The target is an HD domain-containing protein from Actinomycetes, or possibly one domain of it.

Target sequence: MVVTDAARARAIAEERLADLPHRWAHVCGVAATAERLVVGLGAMDADAVVAAAWLHDVGYAPSVRSTGFHPVDGAVFVRDEGFPAVVVSLVAYHTGAVFEARERGLLDALAEFTAPPSLLLDVLTCADLTTGPQGSPVRAEDRVTEILSRYPDGDPVHRAIERAAPSLLAAAARVSASAG

Starting nanobody sequence: EVQLVESGGGLVQPGGSLTLSCAASGFTFSYYGMAWYRQAPGKKRELVAGIYGDGRTIYMDSVKGRFTISRDNAKNSVYLQMNSLRAEDTAVYYCATNWEGDEIIENPDDPDLLWGQGTLVTVSS

Folding the sequences together gives this model.
Amino acid sequence: MVVTDAARARAIAEERLADLPHRWAHVCGVAATAERLVVGLGAMDADAVVAAAWLHDVGYAPSVRSTGFHPVDGAVFVRDEGFPAVVVSLVAYHTGAVFEARERGLLDALAEFTAPPSLLLDVLTCADLTTGPQGSPVRAEDRVTEILSRYPDGDPVHRAIERAAPSLLAAAARVSASAG
Amino acid sequence: EVQLVESGGGLVQPGGSLTLSCAASGFTFSYYGMAWYRQAPGKKRELVAGIYGDGRTIYMDSVKGRFTISRDNAKNSVYLQMNSLRAEDTAVYYCATNWEGDEIIENPDDPDLLWGQGTLVTVSS
Repeated sequence: MVVTDAARARAIAEERLADLPHRWAHVCGVAATAERLVVGLGAMDADAVVAAAWLHDVGYAPSVRSTGFHPVDGAVFVRDEGFPAVVVSLVAYHTGAVFEARERGLLDALAEFTAPPSLLLDVLTCADLTTGPQGSPVRAEDRVTEILSRYPDGDPVHRAIERAAPSLLAAAARVSASAG
Repeated sequence: EVQLVESGGGLVQPGGSLTLSCAASGFTFSYYGMAWYRQAPGKKRELVAGIYGDGRTIYMDSVKGRFTISRDNAKNSVYLQMNSLRAEDTAVYYCATNWEGDEIIENPDDPDLLWGQGTLVTVSS
């Protein structure tokens, strides 16, 4: 039986996020959305994006945490699990990670990972931004509003999203315009 | 069953101090952010202070410098040390966690929040 990177990623994410059930529900929604959005990409690119969707929040898992910055912690874990470099890059840079790295003083740690192809990152960003915290579909603008109201001003996620929102919304718009 | 049980509330004079405690059970305590909220009579419940699993803290401006949140992961407990108490600190204080993990949620209406039963703090002459 041939196991795709996406199938292997799903199994790992399910195991590692078992103690964070609402995070797991969110990840399931992102992966489902990613599966719809990759229809028109080549098979290898589609598999990589869906694998990254399953793994993008794995750095929240206590067994994976190191720096407390989940894109980097997740990317280190995903690399150590032997996933292709493109999957590692997508996890490291997902959903405006550069902005959050800046807020945390971790830009150097993020820069250790190669930036992913911009089209693939846009697809993952769109999937994440159009999936609510419990996995239901949402509008990207509503998701940004929800994040900003959910997290206090002192939280690095709040500050990062406040600054990243124009870039993230533009990425989601690019993907939506292409999905015709 | 997840339970959060607050204790330590009571009557205190202005300028006084009080320590609240919250005992948690039914989940892996260190995986989750913990917070104290309060609800004054006739007011909406509001975030007071939060603490991440690694001990980093946040405070609302109205209590910064007077209140200190802390946690003891070995005892599954979170604390709120309240100093220089004022009449406007009178409220029911709630311990809370959330199902997102090691995060602090500001919006008290968020469905991911899980609440204790509350402990009353009265600051009065």

The site spans helices and loops around target His22, Arg23, Tyr60, Arg65, Arg104 and the stretch from Arg150 to Val157. Numbering is sequential along each chain and follows no antibody scheme. All structures and binding effects here are computed, not measured, and may be mistaken.

What does Gly53Ile do in the binder's CDR2?

Prediction: The ranking is essentially unchanged. Neither glycine nor isoleucine keeps a steady contact with the target, and the starting design remains the parent.

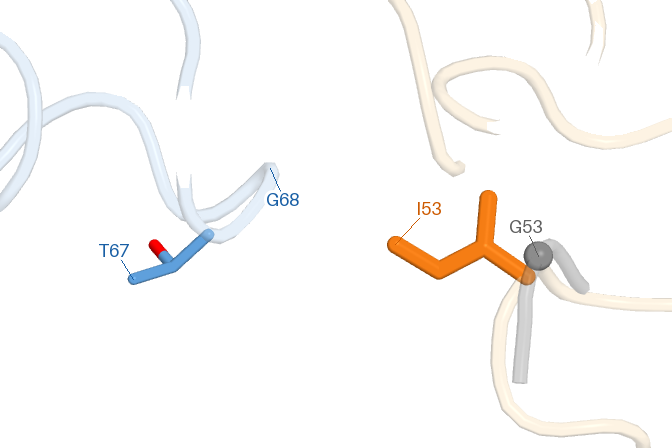
Gly53Ile near target Thr67 and Gly68, with the old binder overlaid on the new pose, the old side chain gray, the new one orange and target residues blue. In every panel, a dashed line is a polar contact in that particular model; the text counts only contacts that most of the models share.

How does Asp102Glu/Ile104Met/Asp112His fare in CDR3?

Prediction: It ranks far lower. In the parent, binder Asp102 forms a salt bridge with target Arg65, while binder Asp112 pairs with target Arg150 and hydrogen-bonds to His22 and Gln134. Binder Ile104 only grazes the surface. Losing an acid beside an arginine may be costly, but the variant cannot be placed reliably and no mutation can be singled out.

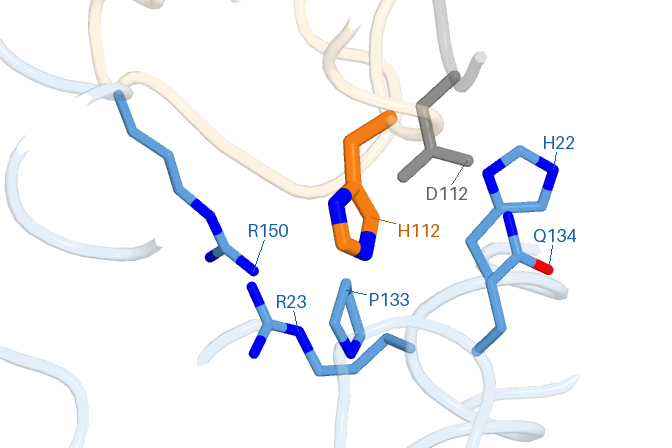
Asp112His with target His22, Gln134 and Arg150.

What follows from Glu106Ile, also in CDR3?

Prediction: The modelled interface improves, and this becomes the parent. Isoleucine keeps the backbone hydrogen bond to target Arg150 and the contact with Pro152, and adds packing against Arg150 and Tyr151. A hydrophobic side chain probably suits these rings and the arginine's carbon stem.

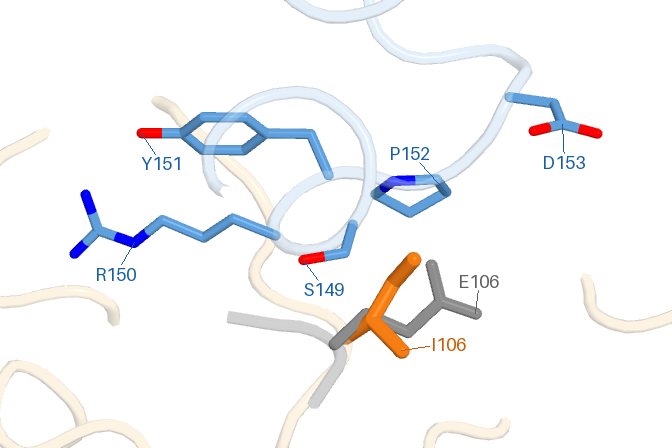
Glu106Ile beside target Arg150, Tyr151 and Pro152.

What happens when Trp99Leu makes a CDR3 side chain smaller?

Prediction: The design ranks far higher and is carried forward. Both side chains merely brush target Leu20, so their own contacts do not explain the gain. Neighbouring binder Glu100 loses its salt bridge to target Arg23 but gains packing on Leu20 and a hydrogen bond to the His22 backbone, suggesting that leucine lets the loop settle differently.

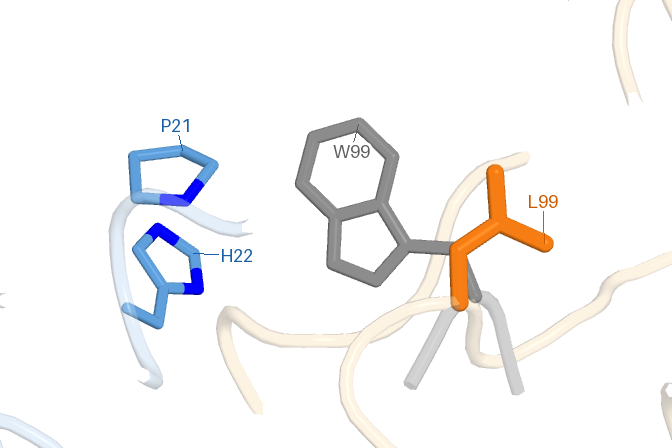
Trp99Leu near target Pro21 and His22.

Where does the CDR3 combination Glu100Phe/Asp102His/Glu103Lys rank?

Prediction: Far lower than the parent. Binder Glu100 had hydrogen-bonded to the backbone of target His22 and Arg23, while binder Asp102 and Glu103 paired with target Arg65 and Arg104, respectively. No dependable pose emerges, plausibly because removing acids and adding lysine suits this arginine-rich surface poorly.

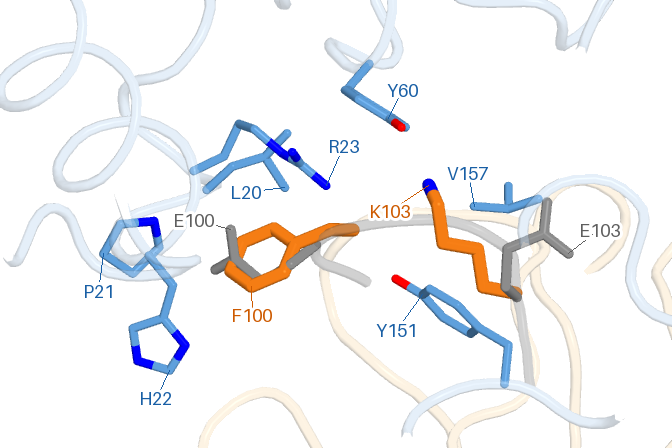
Glu100Phe/Glu103Lys overlaid on the parent's pose, with target His22, Arg23, Tyr60 and Tyr151.

What comes of Tyr31Ile/Asn98Asp/Ile104Ser, spanning CDR1 and CDR3?

Prediction: The modelled interface deteriorates sharply. In the parent, binder Tyr31 rests against target Pro62 and Arg65, binder Ile104 lies on target Pro152, and binder Asn98 has no steady partner. Smaller side chains may sacrifice that packing, though the variant's placement is too uncertain to tell.

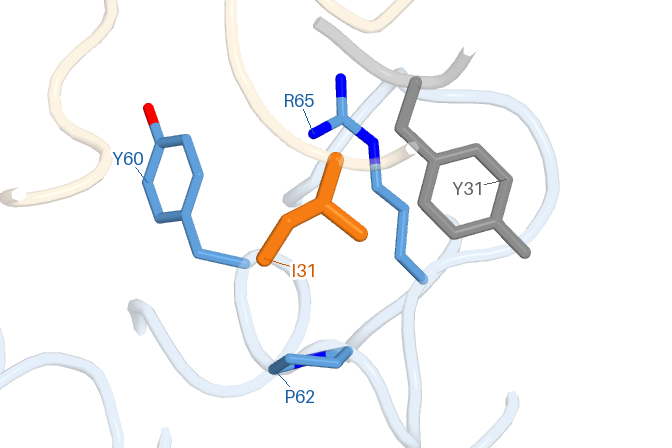
Tyr31Ile with target Tyr60, Pro62 and Arg65.

How does CDR3 respond to Glu103Gly/Ile105Ser/Ile106Leu?

Prediction: This round ranks far lower. Glycine gives up the salt bridge to target Arg104, and serine scarcely reaches target Arg150, where binder Ile105 had packed. Leucine preserves the contacts of binder Ile106. Binder Asp112 also loses its salt bridge to target Arg150, so a looser hold on that arginine may contribute, although the mutations are not separated.

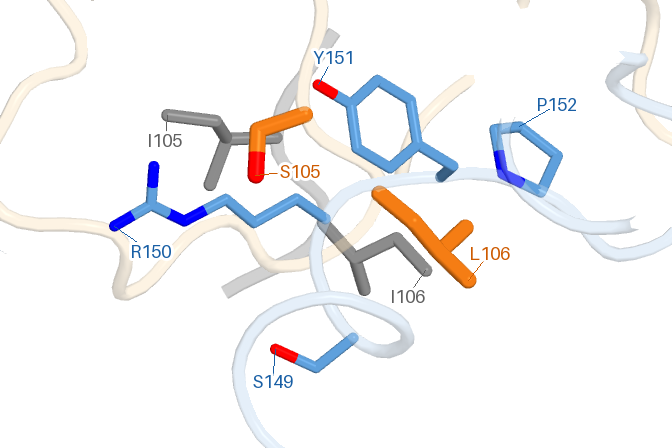
Ile105Ser/Ile106Leu beside target Arg150, Tyr151 and Pro152.

What about Arg56Ser/Asp102Leu/Glu103Ile, across CDR2 and CDR3?

Prediction: The variant falls far below the parent. Binder Arg56 had only skimmed the target, whereas the two acids paired with target Arg65 and Arg104. Hydrophobic replacements cannot form those salt bridges, a possible cause that stays tentative without a trustworthy pose.

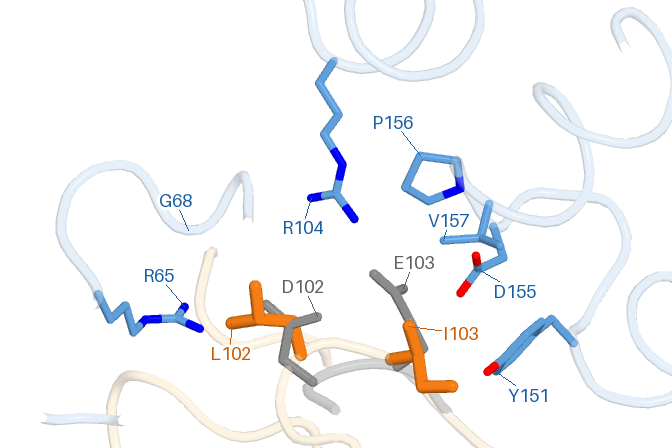
Asp102Leu/Glu103Ile overlaid on the parent's pose, with target Arg65, Arg104 and Tyr151.

What is the effect of Glu100Asp/Glu103Tyr/Ile105Ser in CDR3?

Prediction: The modelled interface deteriorates greatly, with no convincing placement. Aspartate keeps the charge but may not reach the backbone of target His22 and Arg23 as glutamate did. The other mutations remove the acid facing target Arg104 and the isoleucine on Arg150, so the cause could be shared.

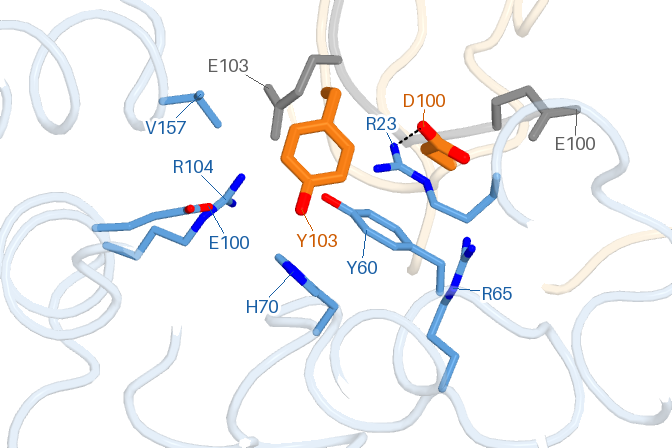
Glu100Asp/Glu103Tyr with target Arg23, Tyr60, Arg65 and Arg104.

Further along CDR3, how does Pro111Val compare?

Prediction: It ranks lower. Proline had packed against target Gln134, whereas valine meets Arg150 in a shifted pose. Binder Glu100 regains its salt bridge to target Arg23 but loses its hydrogen bond to the His22 backbone, and binder Tyr31 and Tyr52 lose some packing.

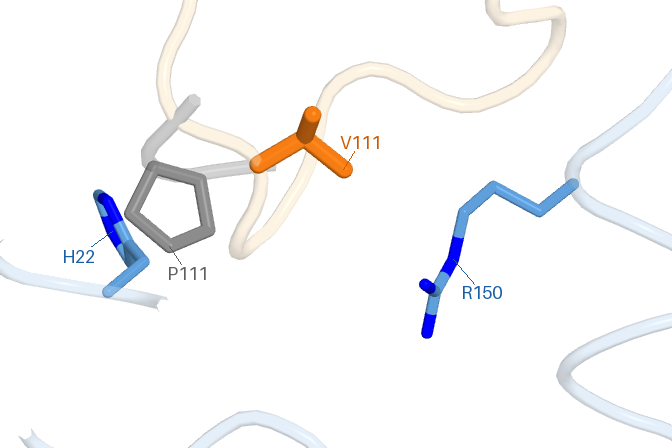
Pro111Val near target His22 and Arg150, with the old binder overlaid on the new pose.

And Pro111Ser, at the same position?

Prediction: The modelled interface deteriorates here too. Serine makes only glancing contact with target His22 and Arg150, and binder Tyr31 and Tyr52 again lose packing. Since both a hydrophobic and a polar replacement fall short, proline's rigid ring may help shape the loop.

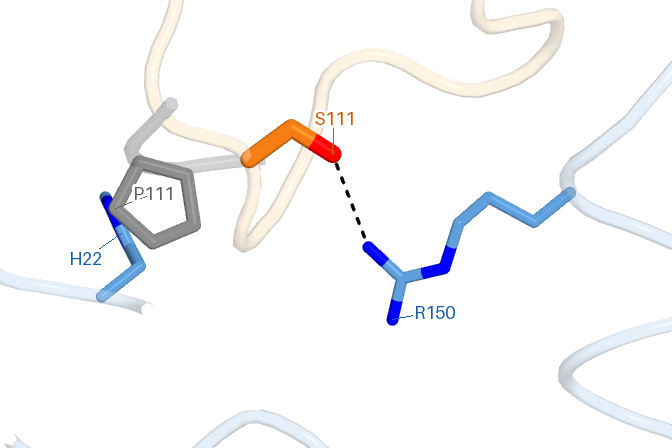
Pro111Ser near target His22 and Arg150, with the old binder overlaid on the new pose.

What does Ile104Met do on its own in CDR3?

Prediction: The design ranks lower. Both side chains lie against target Pro152, but neighbouring binder Glu103 loses its salt bridge to target Arg104, along with a close approach to the like-charged target Glu100. Branched isoleucine may support the loop better than flexible methionine.

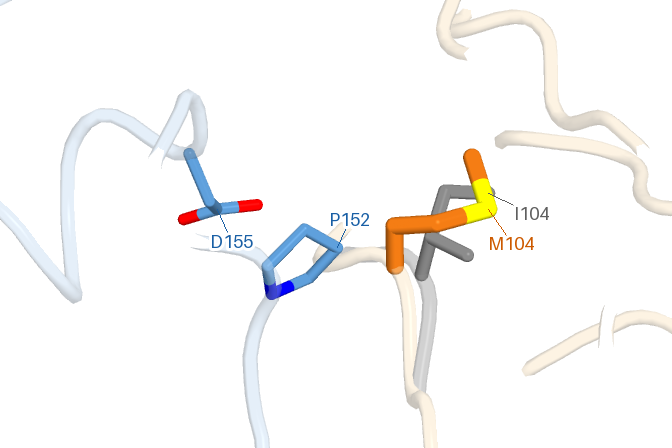
Ile104Met beside target Pro152 and Asp155.

What happens when Gly101Glu adds an acid to CDR3?

Prediction: The modelled interface deteriorates markedly. Where glycine made little contact, glutamate hydrogen-bonds to target Tyr60 and pairs with Arg104, but also approaches the negative charge of target Glu100. Meanwhile, the binder's own Glu100 loses its packing and hydrogen bond with target His22. These costs seem to outweigh the new contacts.

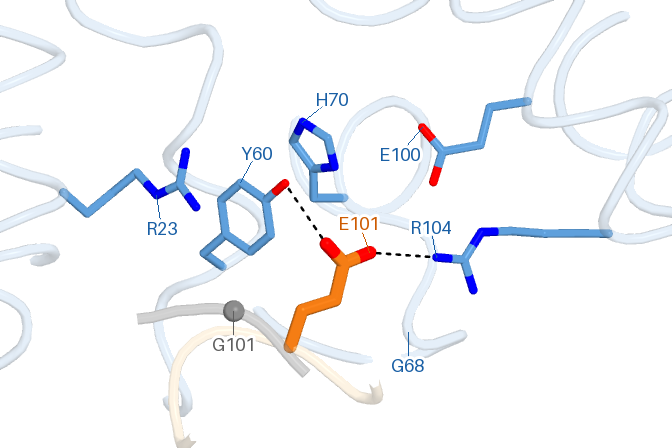
Gly101Glu among target Tyr60, Glu100 and Arg104.

How does Tyr52Ser fare in CDR2?

Prediction: It ranks far lower, and its pose is uncertain. Tyrosine both packed against target Asp155 and hydrogen-bonded to it. Serine retains a hydroxyl but probably lacks the reach and surface to do the same.

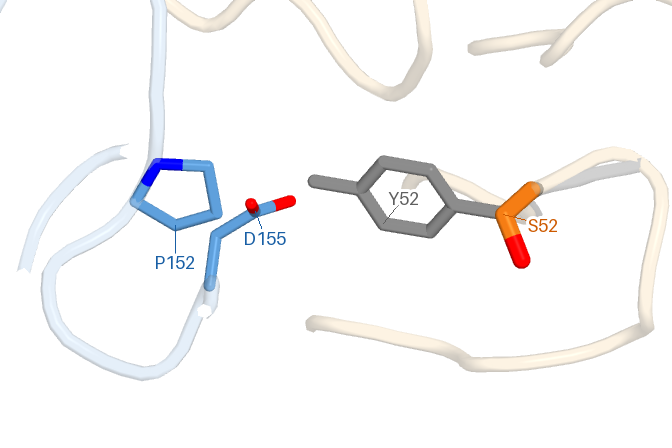
Tyr52Ser with target Pro152 and Asp155.

What results from Gly53Ile/Ile58Leu/Glu103Gly, across CDR2 and CDR3?

Prediction: The modelled interface improves, and all three mutations are kept. Binder Ile53 lightly touches target Thr67 and Gly68, and binder Leu58 maintains the packing on target Pro152. Glycine gives up glutamate's packing and its salt bridge to target Arg104, but also removes a like charge near target Glu100. Elsewhere, binder Tyr32 and Gly101 gain contacts with target Arg65, and binder Tyr52 with target Pro156. No single mutation earns the credit: Gly53Ile alone was neutral in the starting design, and Glu103Gly also appeared in a much lower-ranked combination.

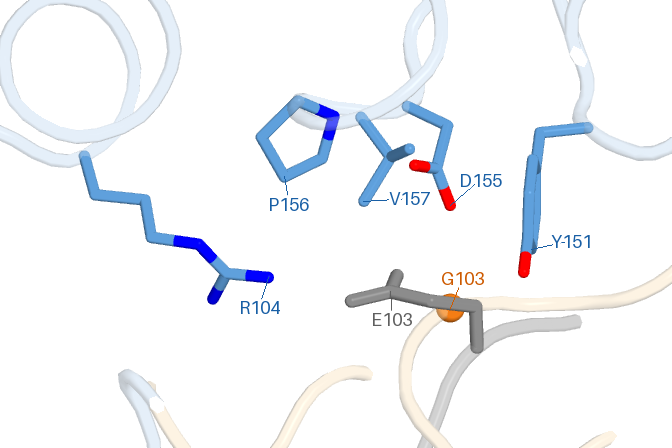
Glu103Gly with target Arg104, Tyr151, Asp155 and Val157.

The best design overall carries Gly53Ile/Ile58Leu/Trp99Leu/Glu103Gly/Glu106Ile. It ranks far higher than the start, and its interface is predicted with confidence.

Final sequence: EVQLVESGGGLVQPGGSLTLSCAASGFTFSYYGMAWYRQAPGKKRELVAGIYIDGRTLYMDSVKGRFTISRDNAKNSVYLQMNSLRAEDTAVYYCATNLEGDGIIINPDDPDLLWGQGTLVTVSS

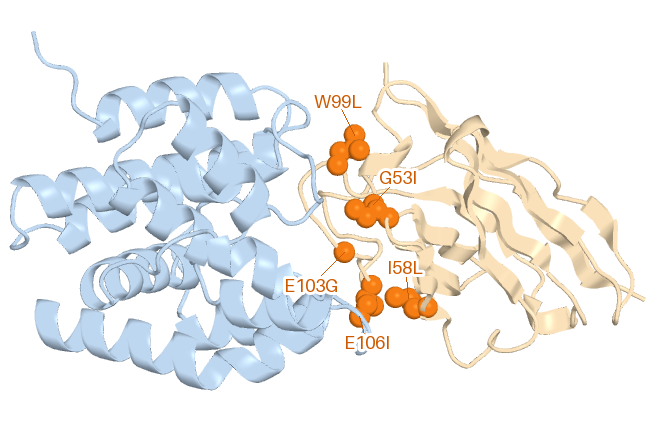
The whole final complex, with the target pale blue, the binder pale orange and side chains that differ from the start as orange spheres.

For this target, the predictions favor well-placed acids. Binder Glu100 reaches the backbone of target His22 and Arg23, binder Asp102 pairs with target Arg65 and Arg104, and binder Asp110 and Asp112 both engage target Arg150. Support for these comes from contacts and combined mutations, since none was changed alone.

They also favor hydrophobic packing along target Arg150 to Pro152, supplied by binder Leu58, Ile105 and Ile106, with binder Tyr52 on target Asp155 and binder Tyr31 and Tyr32 on target Arg65. Within CDR3, single mutations support leucine over tryptophan at 99, isoleucine at 104 and 106, glycine at 101 and proline at 111, while 103 can be glycine in a suitable context. The changes to avoid in the binder are shortening Tyr52 to serine, stripping several CDR3 acids at once, and adding glutamate at 101, beside the target's own Glu100.